Designing a minibinder against a bacterial EndoU nuclease domain

The binder covers a surface made mostly of loops. It runs from a hydrophobic stretch near the target's N-terminus, past histidines and lysine-bearing loops, to an aromatic patch near the C-terminus.

The target, a bacterial EndoU nuclease domain-containing protein, has this sequence: MAAAVKFLKRANKRNRPGRMTPHFRDHVFGGHVKPGMPKASGYHYRPGGKDFPGRRLKPGSKVTDPTTGAYRAKPEFFDKTMNPPHGAWKPKNGPNGGESSFYPDHWTPAQVDAAVPGAFNNASPVPGMPNKWRGTYNNVVIEGFYNNTGGFTHGWPVVP

The 90-residue starting binder is: MIEELFTEPEDKEIYRKVLEMFAEEGIDVDLDEAIKEYGLDDLSPEDKKELIKQFYEYSKERPQDGNFSKEDILEDFLFEAKENLEELNQ

Co-folded model of the target and the binder:
Amino acid sequence: MAAAVKFLKRANKRNRPGRMTPHFRDHVFGGHVKPGMPKASGYHYRPGGKDFPGRRLKPGSKVTDPTTGAYRAKPEFFDKTMNPPHGAWKPKNGPNGGESSFYPDHWTPAQVDAAVPGAFNNASPVPGMPNKWRGTYNNVVIEGFYNNTGGFTHGWPVVP
Amino acid sequence: MIEELFTEPEDKEIYRKVLEMFAEEGIDVDLDEAIKEYGLDDLSPEDKKELIKQFYEYSKERPQDGNFSKEDILEDFLFEAKENLEELNQ
């Protein structure tokens, strides 16, 4: 019997360059509605405090770190395929009722594009979680998971 | 479709645990659609089964922490898997 395909390479935790892919960039800047699914995903940046089309923050959910301007909030996504012909707003997937962490609204798109790579450059493994890295960029703590070759695929801001 | 590939008892248990990880976050995951979305739908049935089994191990190494959902972890895995397959085919 031939050996099963190994879909992931294995590597130690060496620092290896990664990059934000177009898919991950879309995940950060607008998220994914996932039409017909009960919940959406992503959404970590609202430039100038303006929502991407079909997005909103659940009222009262925003909690801001006053030192950095990064914040936690519960985004909602408009899915026009739900409750036809009206559409409906649905939450983000994930814990805490679909909470997302957001980069500071005043950061430029270029700064957001640089955030995960920049933080990874100074990152260390999180104690007790060897597959998770933590670093900083412009005073915002950023976390992600190592890929199997010791780089990153994506990450997110950490808001206390 | 993907579920039908998990016929042996130990494989069925893995599939159940995968679905359970998503259900704990309130997600009714569509693994068939996720695989298709990442350009992996042309894999053989056996390779698709192996892909999901490897995702299970990958996900266990990345426990929930409140900042990353199981669906985000799945997307990370599928992206990396697709990249590796493209490298192998060059």
């Amino acid at each position: 019997m031939a050996a099963a395909v190994k879909f992931l390479k294995r590597a130690n935790k060496r620092n290896r360059p990664g990059r934000m892919t177009p898919h991950f960039r879309d995940h950060v800047f607008g998220g994914h509605v996932k039409p017909g699914m009960p919940k959406a995903s992503g959404y970590h940046y609202r430039p100038g405090g303006k929502d991407f089309p079909g997005r909103r923050l659940k009222p009262g959910s925003k909690v801001t770190d006053p030192t950095t301007g990064a914040y936690r909030a519960k985004p909602e996504f408009f899915d026009k395929t739900m409750n036809p012909p009206h559409g409906a707003w649905k939450p983000k997937n994930g814990p805490n009722g679909g909470e997302s962490s957001f980069y500071p609204d005043h950061w430029t798109p270029a700064q957001v594009d640089a955030a995960v790579p920049g933080a990874f450059n100074n990152a260390s493994p999180v104690p007790g979680m060897p597959n998770k890295w933590r670093g900083t960029y412009n005073n915002v703590v950023i976390e992600g998971f190592y890929n199997n070759t010791g780089g990153f695929t994506h990450g997110w801001p950490v808001v206390p | 479709m993907i579920e039908e590939l998990f016929t042996e008892p130990e494989d069925k248990e893995i599939y159940r645990k995968v679905l359970e990880m998503f259900a704990e976050e309130g997600i009714d995951v569509d693994l068939d659609e996720a695989i298709k979305e990442y350009g992996l739908d042309d894999l053989s049935p056996e390779d698709k089964k192996e892909l999901i089994k490897q995702f299970y191990e990958y996900s266990k190494e990345r426990p929930q922490d409140g900042n990353f959902s199981k669906e985000d972890i799945l997307e990370d895995f599928l992206f990396e898997a697709k990249e590796n397959l493209e490298e192998l085919n060059q």

Every structure and outcome here comes from computation, not from an assay. Each swap changes a binder residue, and each mutant is built on and compared with the reference, the best design so far.

If p.Ile27Leu/p.Asn67Asp were the only difference from the starting binder, would modelled binding stay the same? Prediction: no, it increases, and both swaps enter the reference. Binder Leu27 keeps its contact with target Asn93 and adds Gly94. Binder Asn67 rests against target Trp156, whereas Asp67 hydrogen-bonds to the side chain and backbone of Ser101, a good role for a carboxylate. Binder Asp28 also gains a salt bridge to target Lys39. Neither swap can be credited alone.

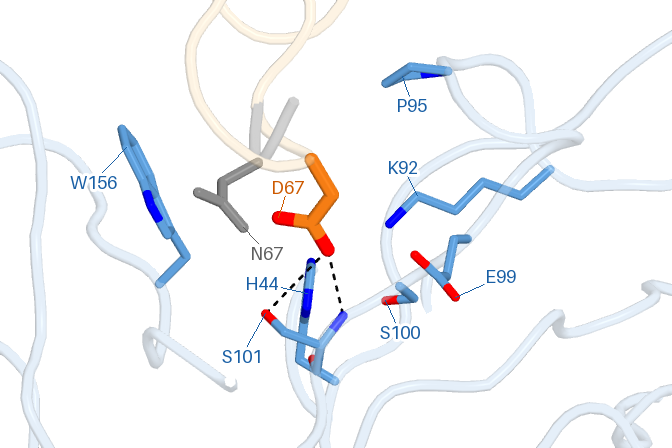
The p.Asn67Asp swap, old side chain gray and new orange, with target residues including Ser101 and Trp156 in blue. In every panel, a dashed line is a polar contact in that particular model; the text counts only contacts that most of the models share.

Does p.Gln54Glu qualify as an improvement in predicted binding? Prediction: it does not; binding is about flat, so the reference stays. In binder helix 3, Gln54 hydrogen-bonds to the backbone of target Val5 and Phe7. Glu54 bonds to the Leu8 backbone instead and still lies against Phe7, apparently an even trade.

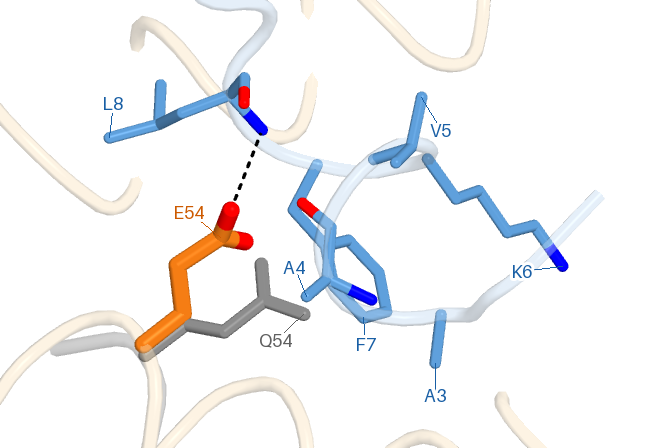
The p.Gln54Glu swap beside target Val5, Phe7 and Leu8.

Is p.Arg62Lys expected to bind at least as well as the reference? Prediction: no, it falls far short. Binder loop residue Arg62 lies against target Phe145 and hydrogen-bonds to the Tyr146 backbone. With lysine, the binder cannot be placed reliably. The charge is unchanged, so arginine's reach and flat, hydrogen-bonding guanidinium group probably matter.

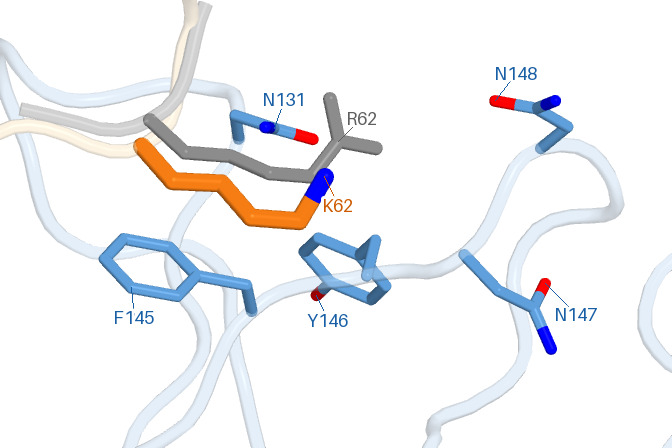
The p.Arg62Lys swap with target Phe145 and Tyr146.

Would p.Pro63Met help or hurt the modelled interaction? Prediction: it hurts badly. Binder Pro63 touches target Met129, while the mutant has no dependable binding position. Methionine is also hydrophobic, so the loss may lie in proline's stiffening of the loop that carries Arg62.

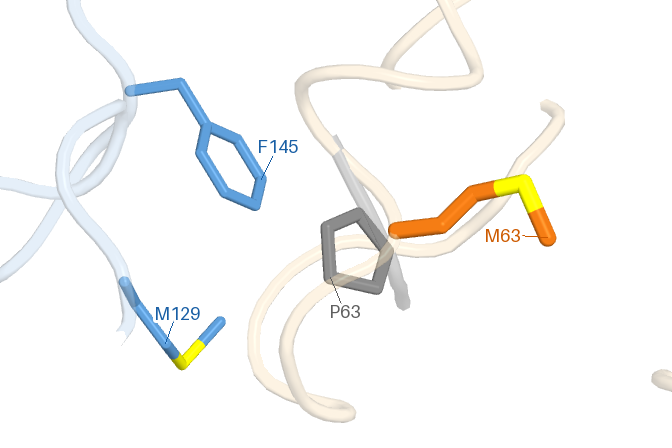
The p.Pro63Met mutant laid onto the earlier pose, with target Met129 and Phe145.

Is p.Asp47Ser/p.Phe79Leu/p.Glu80Lys predicted to bind less or more avidly than the reference? Prediction: far less avidly, with its placement uncertain. In the reference, Asp47 only grazes target Val5 and Phe7. On binder helix 4, Phe79 meets target Thr21 and Phe24, and Glu80 meets Leu8 and Asn147. Losing the ring or reversing a charge near this lysine-rich target could be costly, but the causes cannot be separated.

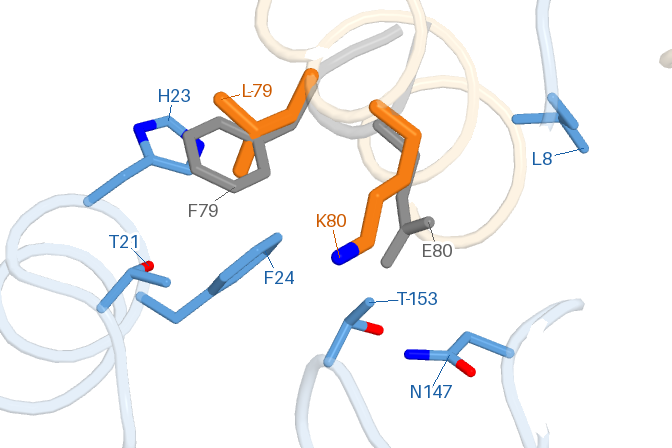
The p.Phe79Leu/p.Glu80Lys swaps laid onto the earlier pose, with target Leu8, Thr21, Phe24 and Asn147.

Does p.Leu43His/p.Pro63Ile/p.Ala81Arg lose or gain computed affinity? Prediction: it loses a great deal, and no trustworthy complex emerges. Binder Leu43 and Ala81 both sit against target Phe7, where polar or charged replacements seem ill suited. Removing Pro63, the contact with target Met129, might also explain the loss by itself.

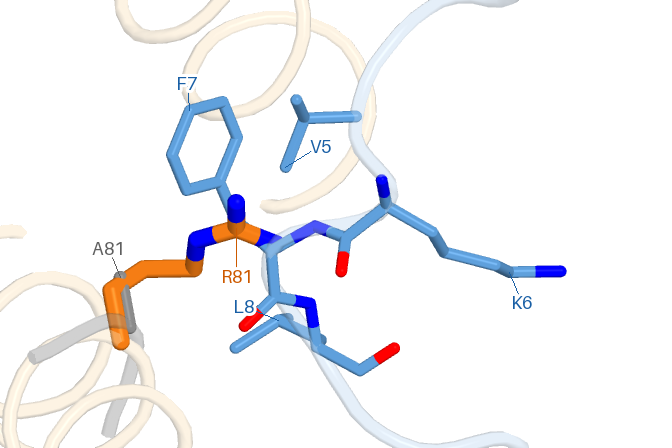
The p.Ala81Arg swap laid onto the earlier pose, with target Phe7 and Leu8.

With p.Gln54Glu/p.Arg62His, would modelled binding remain the same? Prediction: no, it decreases sharply. The mutant cannot be positioned with confidence, so its contacts are unknown. Since Glu54 alone is neutral, suspicion falls on binder His62, which may be too short to reach the target's Tyr146 backbone.

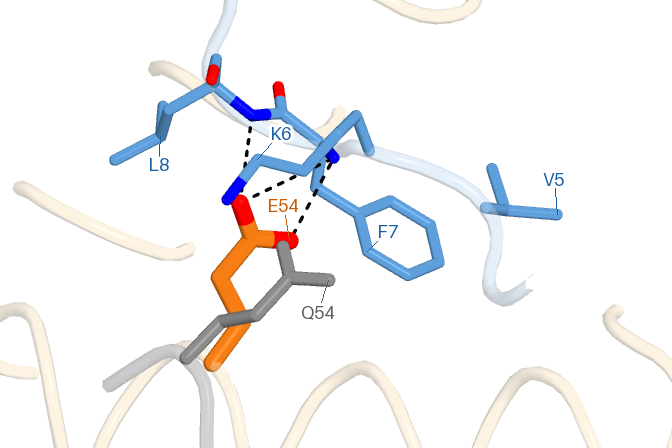
The p.Gln54Glu swap with target Val5, Lys6, Phe7 and Leu8.

Does p.Arg62His/p.Phe68Tyr/p.Ser69Asp count as a gain in predicted binding? Prediction: it does not; binding goes down. Binder His62 still touches target Phe145 but lacks the Tyr146 bond, a plausible cause. Binder Tyr68 keeps phenylalanine's contacts with target Phe145, His154 and Trp156. Ser69 has no steady partner, and Asp69 merely brushes target Asn93 and Gly94.

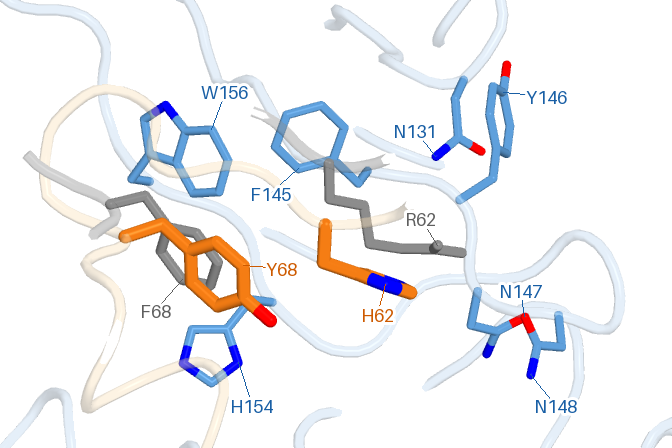
The p.Arg62His/p.Phe68Tyr swaps with target Phe145, Tyr146, His154 and Trp156.

Is p.Ala81Val expected to match the reference? Prediction: yes, and it surpasses it, becoming the new reference. On binder helix 4, alanine touches target Phe7, while valine reaches Leu8 too. The extra methyl groups probably fill this hydrophobic spot better, outweighing the contacts that binder Tyr38 and Asn84 lose.

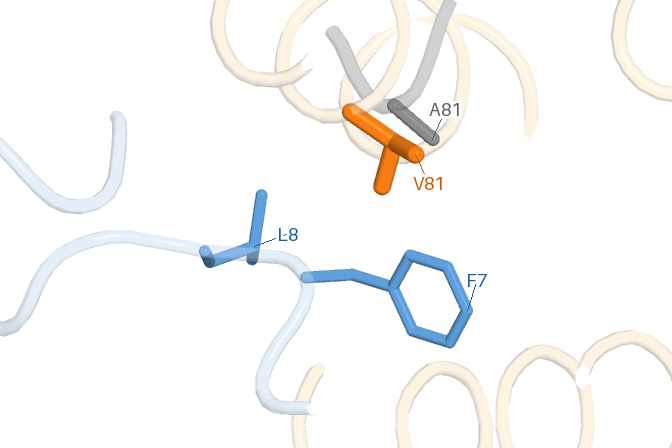
The p.Ala81Val swap with target Phe7 and Leu8.

Would p.Asp28Gln/p.Asp65Glu/p.Glu75Leu help or hurt the computed interaction? Prediction: it hurts. Binder Gln28 gives up aspartate's contacts with target Pro38, Lys39 and Asn93 and only skims Met37. Binder Glu65 preserves the salt bridge to target Lys132. Leu75 settles against target His23 but removes an acid near Lys34. These changes do not single out a cause.

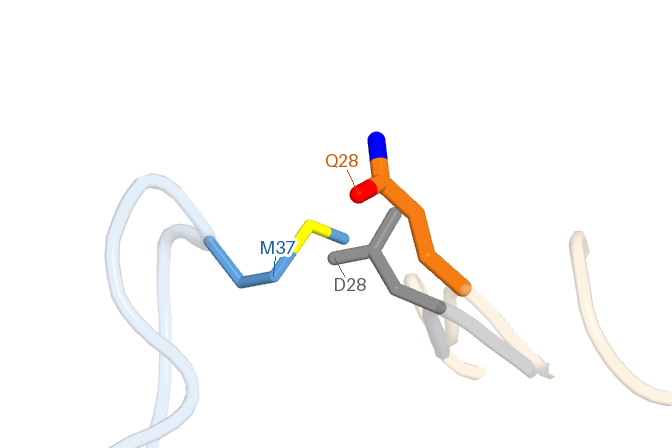
The p.Asp28Gln swap near target Met37, with the old binder laid onto the new pose.

Is p.Phe68Tyr predicted to bind less or more avidly than the reference? Prediction: more avidly, and it is carried forward. Either ring in this binder loop contacts target Phe145, His154 and Trp156. Nearby, binder Pro63 shifts from target Met129 to Phe145, and Asp65 gains Trp156. The loop may sit more snugly, though no hydrogen bond from the new hydroxyl explains the gain. The earlier loss with Tyr68 therefore probably comes from the accompanying swaps.

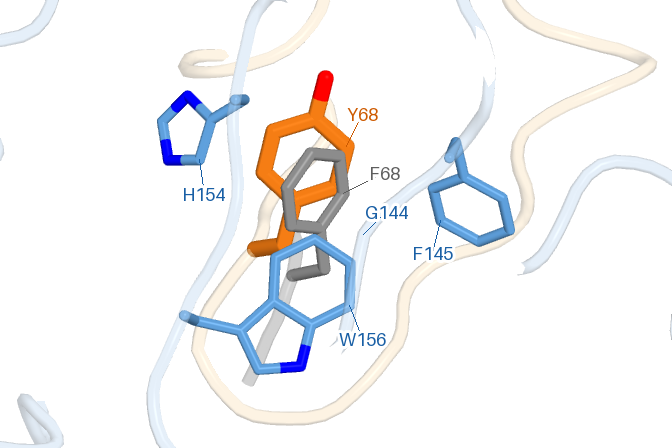
The p.Phe68Tyr swap with target Phe145, His154 and Trp156.

Does p.Arg62His/p.Asp65Ser/p.Glu80Gln lose or gain modelled affinity? Prediction: it loses heavily. Binder His62 lacks arginine's bonds to target Tyr146 and Asn148. Ser65 turns the salt bridge with target Lys132 into a hydrogen bond and leaves the aromatic patch. Gln80 trades a bond to target Thr153 for one to the Asn148 backbone. His62 is the recurring suspect, though it is not isolated here.

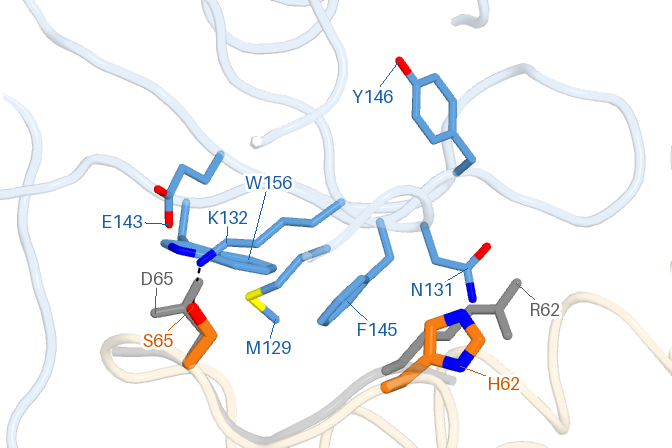
The p.Arg62His/p.Asp65Ser swaps with target Lys132, Phe145 and Tyr146.

Would p.Glu25Gln/p.Arg62His leave computed binding unchanged? Prediction: no, it drops steeply. Position 25, in binder helix 1, is peripheral with either residue, grazing target Gly94 before and Lys39 and Asn93 after. His62 again keeps target Phe145 without the Tyr146 and Asn148 bonds, which seems the likelier cause.

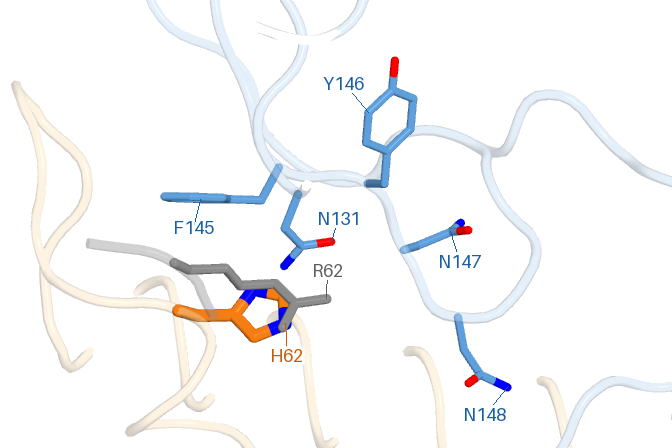
The p.Arg62His swap with target Phe145, Tyr146 and Asn148.

Does p.Asp28Leu/p.Gln54Glu/p.Asp65Ser qualify as a predicted improvement? Prediction: it qualifies; binding goes up, and all three swaps join the reference. Binder Ser65 hydrogen-bonds to target Lys132, stays against Phe145 and Trp156, and removes a negative charge close to Glu143, possibly easing repulsion. Binder Glu54 bonds to the backbone of target Phe7 and Leu8. Leu28 only brushes target Met37, so the lost salt bridge to Lys39 appears dispensable here. The credit belongs to the combination.

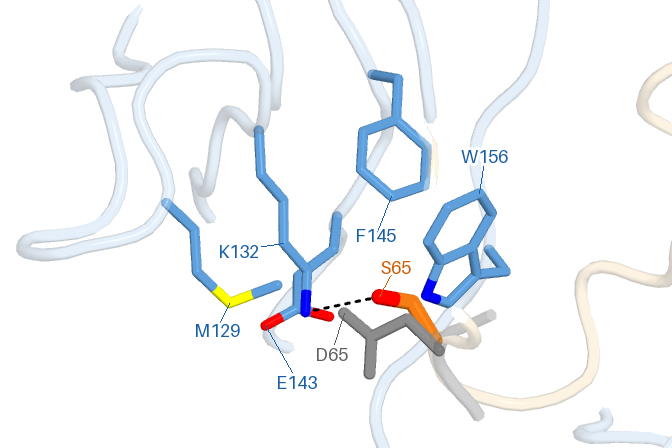
The p.Asp65Ser swap with target Lys132, Glu143, Phe145 and Trp156.

Is p.Arg62His/p.Ser69Asp expected to hold level with the reference? Prediction: no, it falls well short. Binder position 69 remains marginal, near target Asn93. His62 keeps target Phe145 and finds a hydrogen bond to Asn131, but this apparently cannot replace arginine's bond to the Tyr146 backbone.

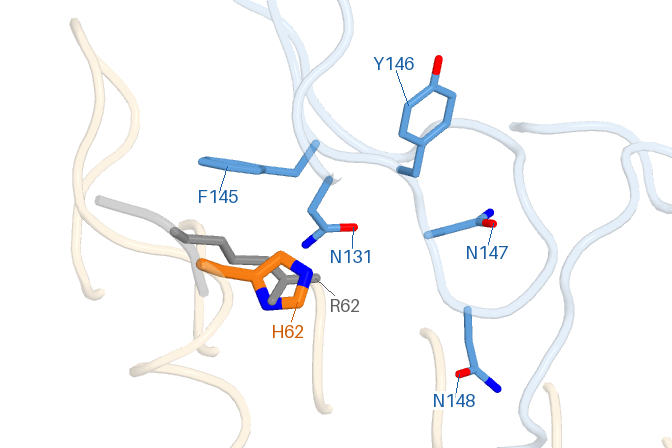
The p.Arg62His swap with target Asn131, Phe145 and Tyr146.

Would p.Asp76Trp/p.Val81Ile/p.Glu87Ile help or hurt the modelled interaction? Prediction: it hurts greatly. All three lie on binder helix 4. Trp76 loses aspartate's hydrogen bond to target His154 and moves onto the aromatic patch, perhaps crowding it. Ile87 touches target Arg16 but cannot form glutamate's salt bridge, while Ile81 keeps valine's partners. The lost polar bonds are plausible causes, though neither is tested alone.

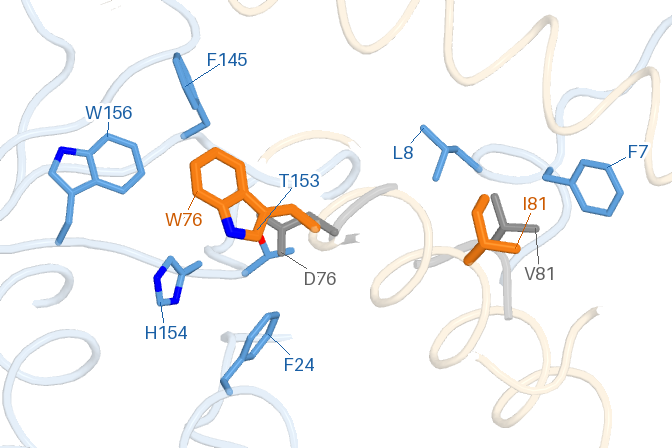
The p.Asp76Trp/p.Val81Ile swaps with target Phe7, Leu8, Phe145, His154 and Trp156.

The best design overall carries p.Ile27Leu/p.Asp28Leu/p.Gln54Glu/p.Asp65Ser/p.Asn67Asp/p.Phe68Tyr/p.Ala81Val. It has a confidently modelled interface and is predicted to bind far better than the starting binder. Its sequence is: MIEELFTEPEDKEIYRKVLEMFAEEGLLVDLDEAIKEYGLDDLSPEDKKELIKEFYEYSKERPQSGDYSKEDILEDFLFEVKENLEELNQ

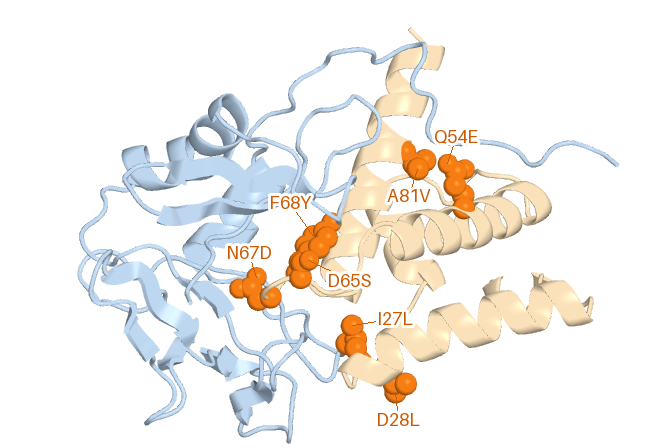
The whole final complex, target pale blue and binder pale orange, with side chains that differ from the start as orange spheres.

Against the target's aromatic patch of Phe145, His154 and Trp156, the predictions favor a binder loop with arginine at 62 to reach the Tyr146 backbone, proline at 63 and tyrosine at 68. Serine at 65 and aspartate at 67 supply hydrogen bonds to target Lys132 and Ser101, although their support comes only from combined swaps.

Around target Phe7 and Leu8, the predictions favor hydrophobic side chains: valine at binder position 81, alongside Leu43, Leu51, Phe77 and Leu85. Either glutamine or glutamate at 54 can bond to the target backbone there. Acids on binder helix 4 complete the modelled interface, with Glu71 and Glu75 pairing with target Lys34, Glu83 with Arg19 and Glu87 with Arg16, while Asp76 and Glu80 bond to His154 and Thr153.

The clearest changes to avoid are replacing binder Arg62, even with lysine, and replacing Pro63. More tentatively, the predictions disfavor putting a large charged residue at 81 or exchanging the acids of helix 4 for hydrophobic or basic residues.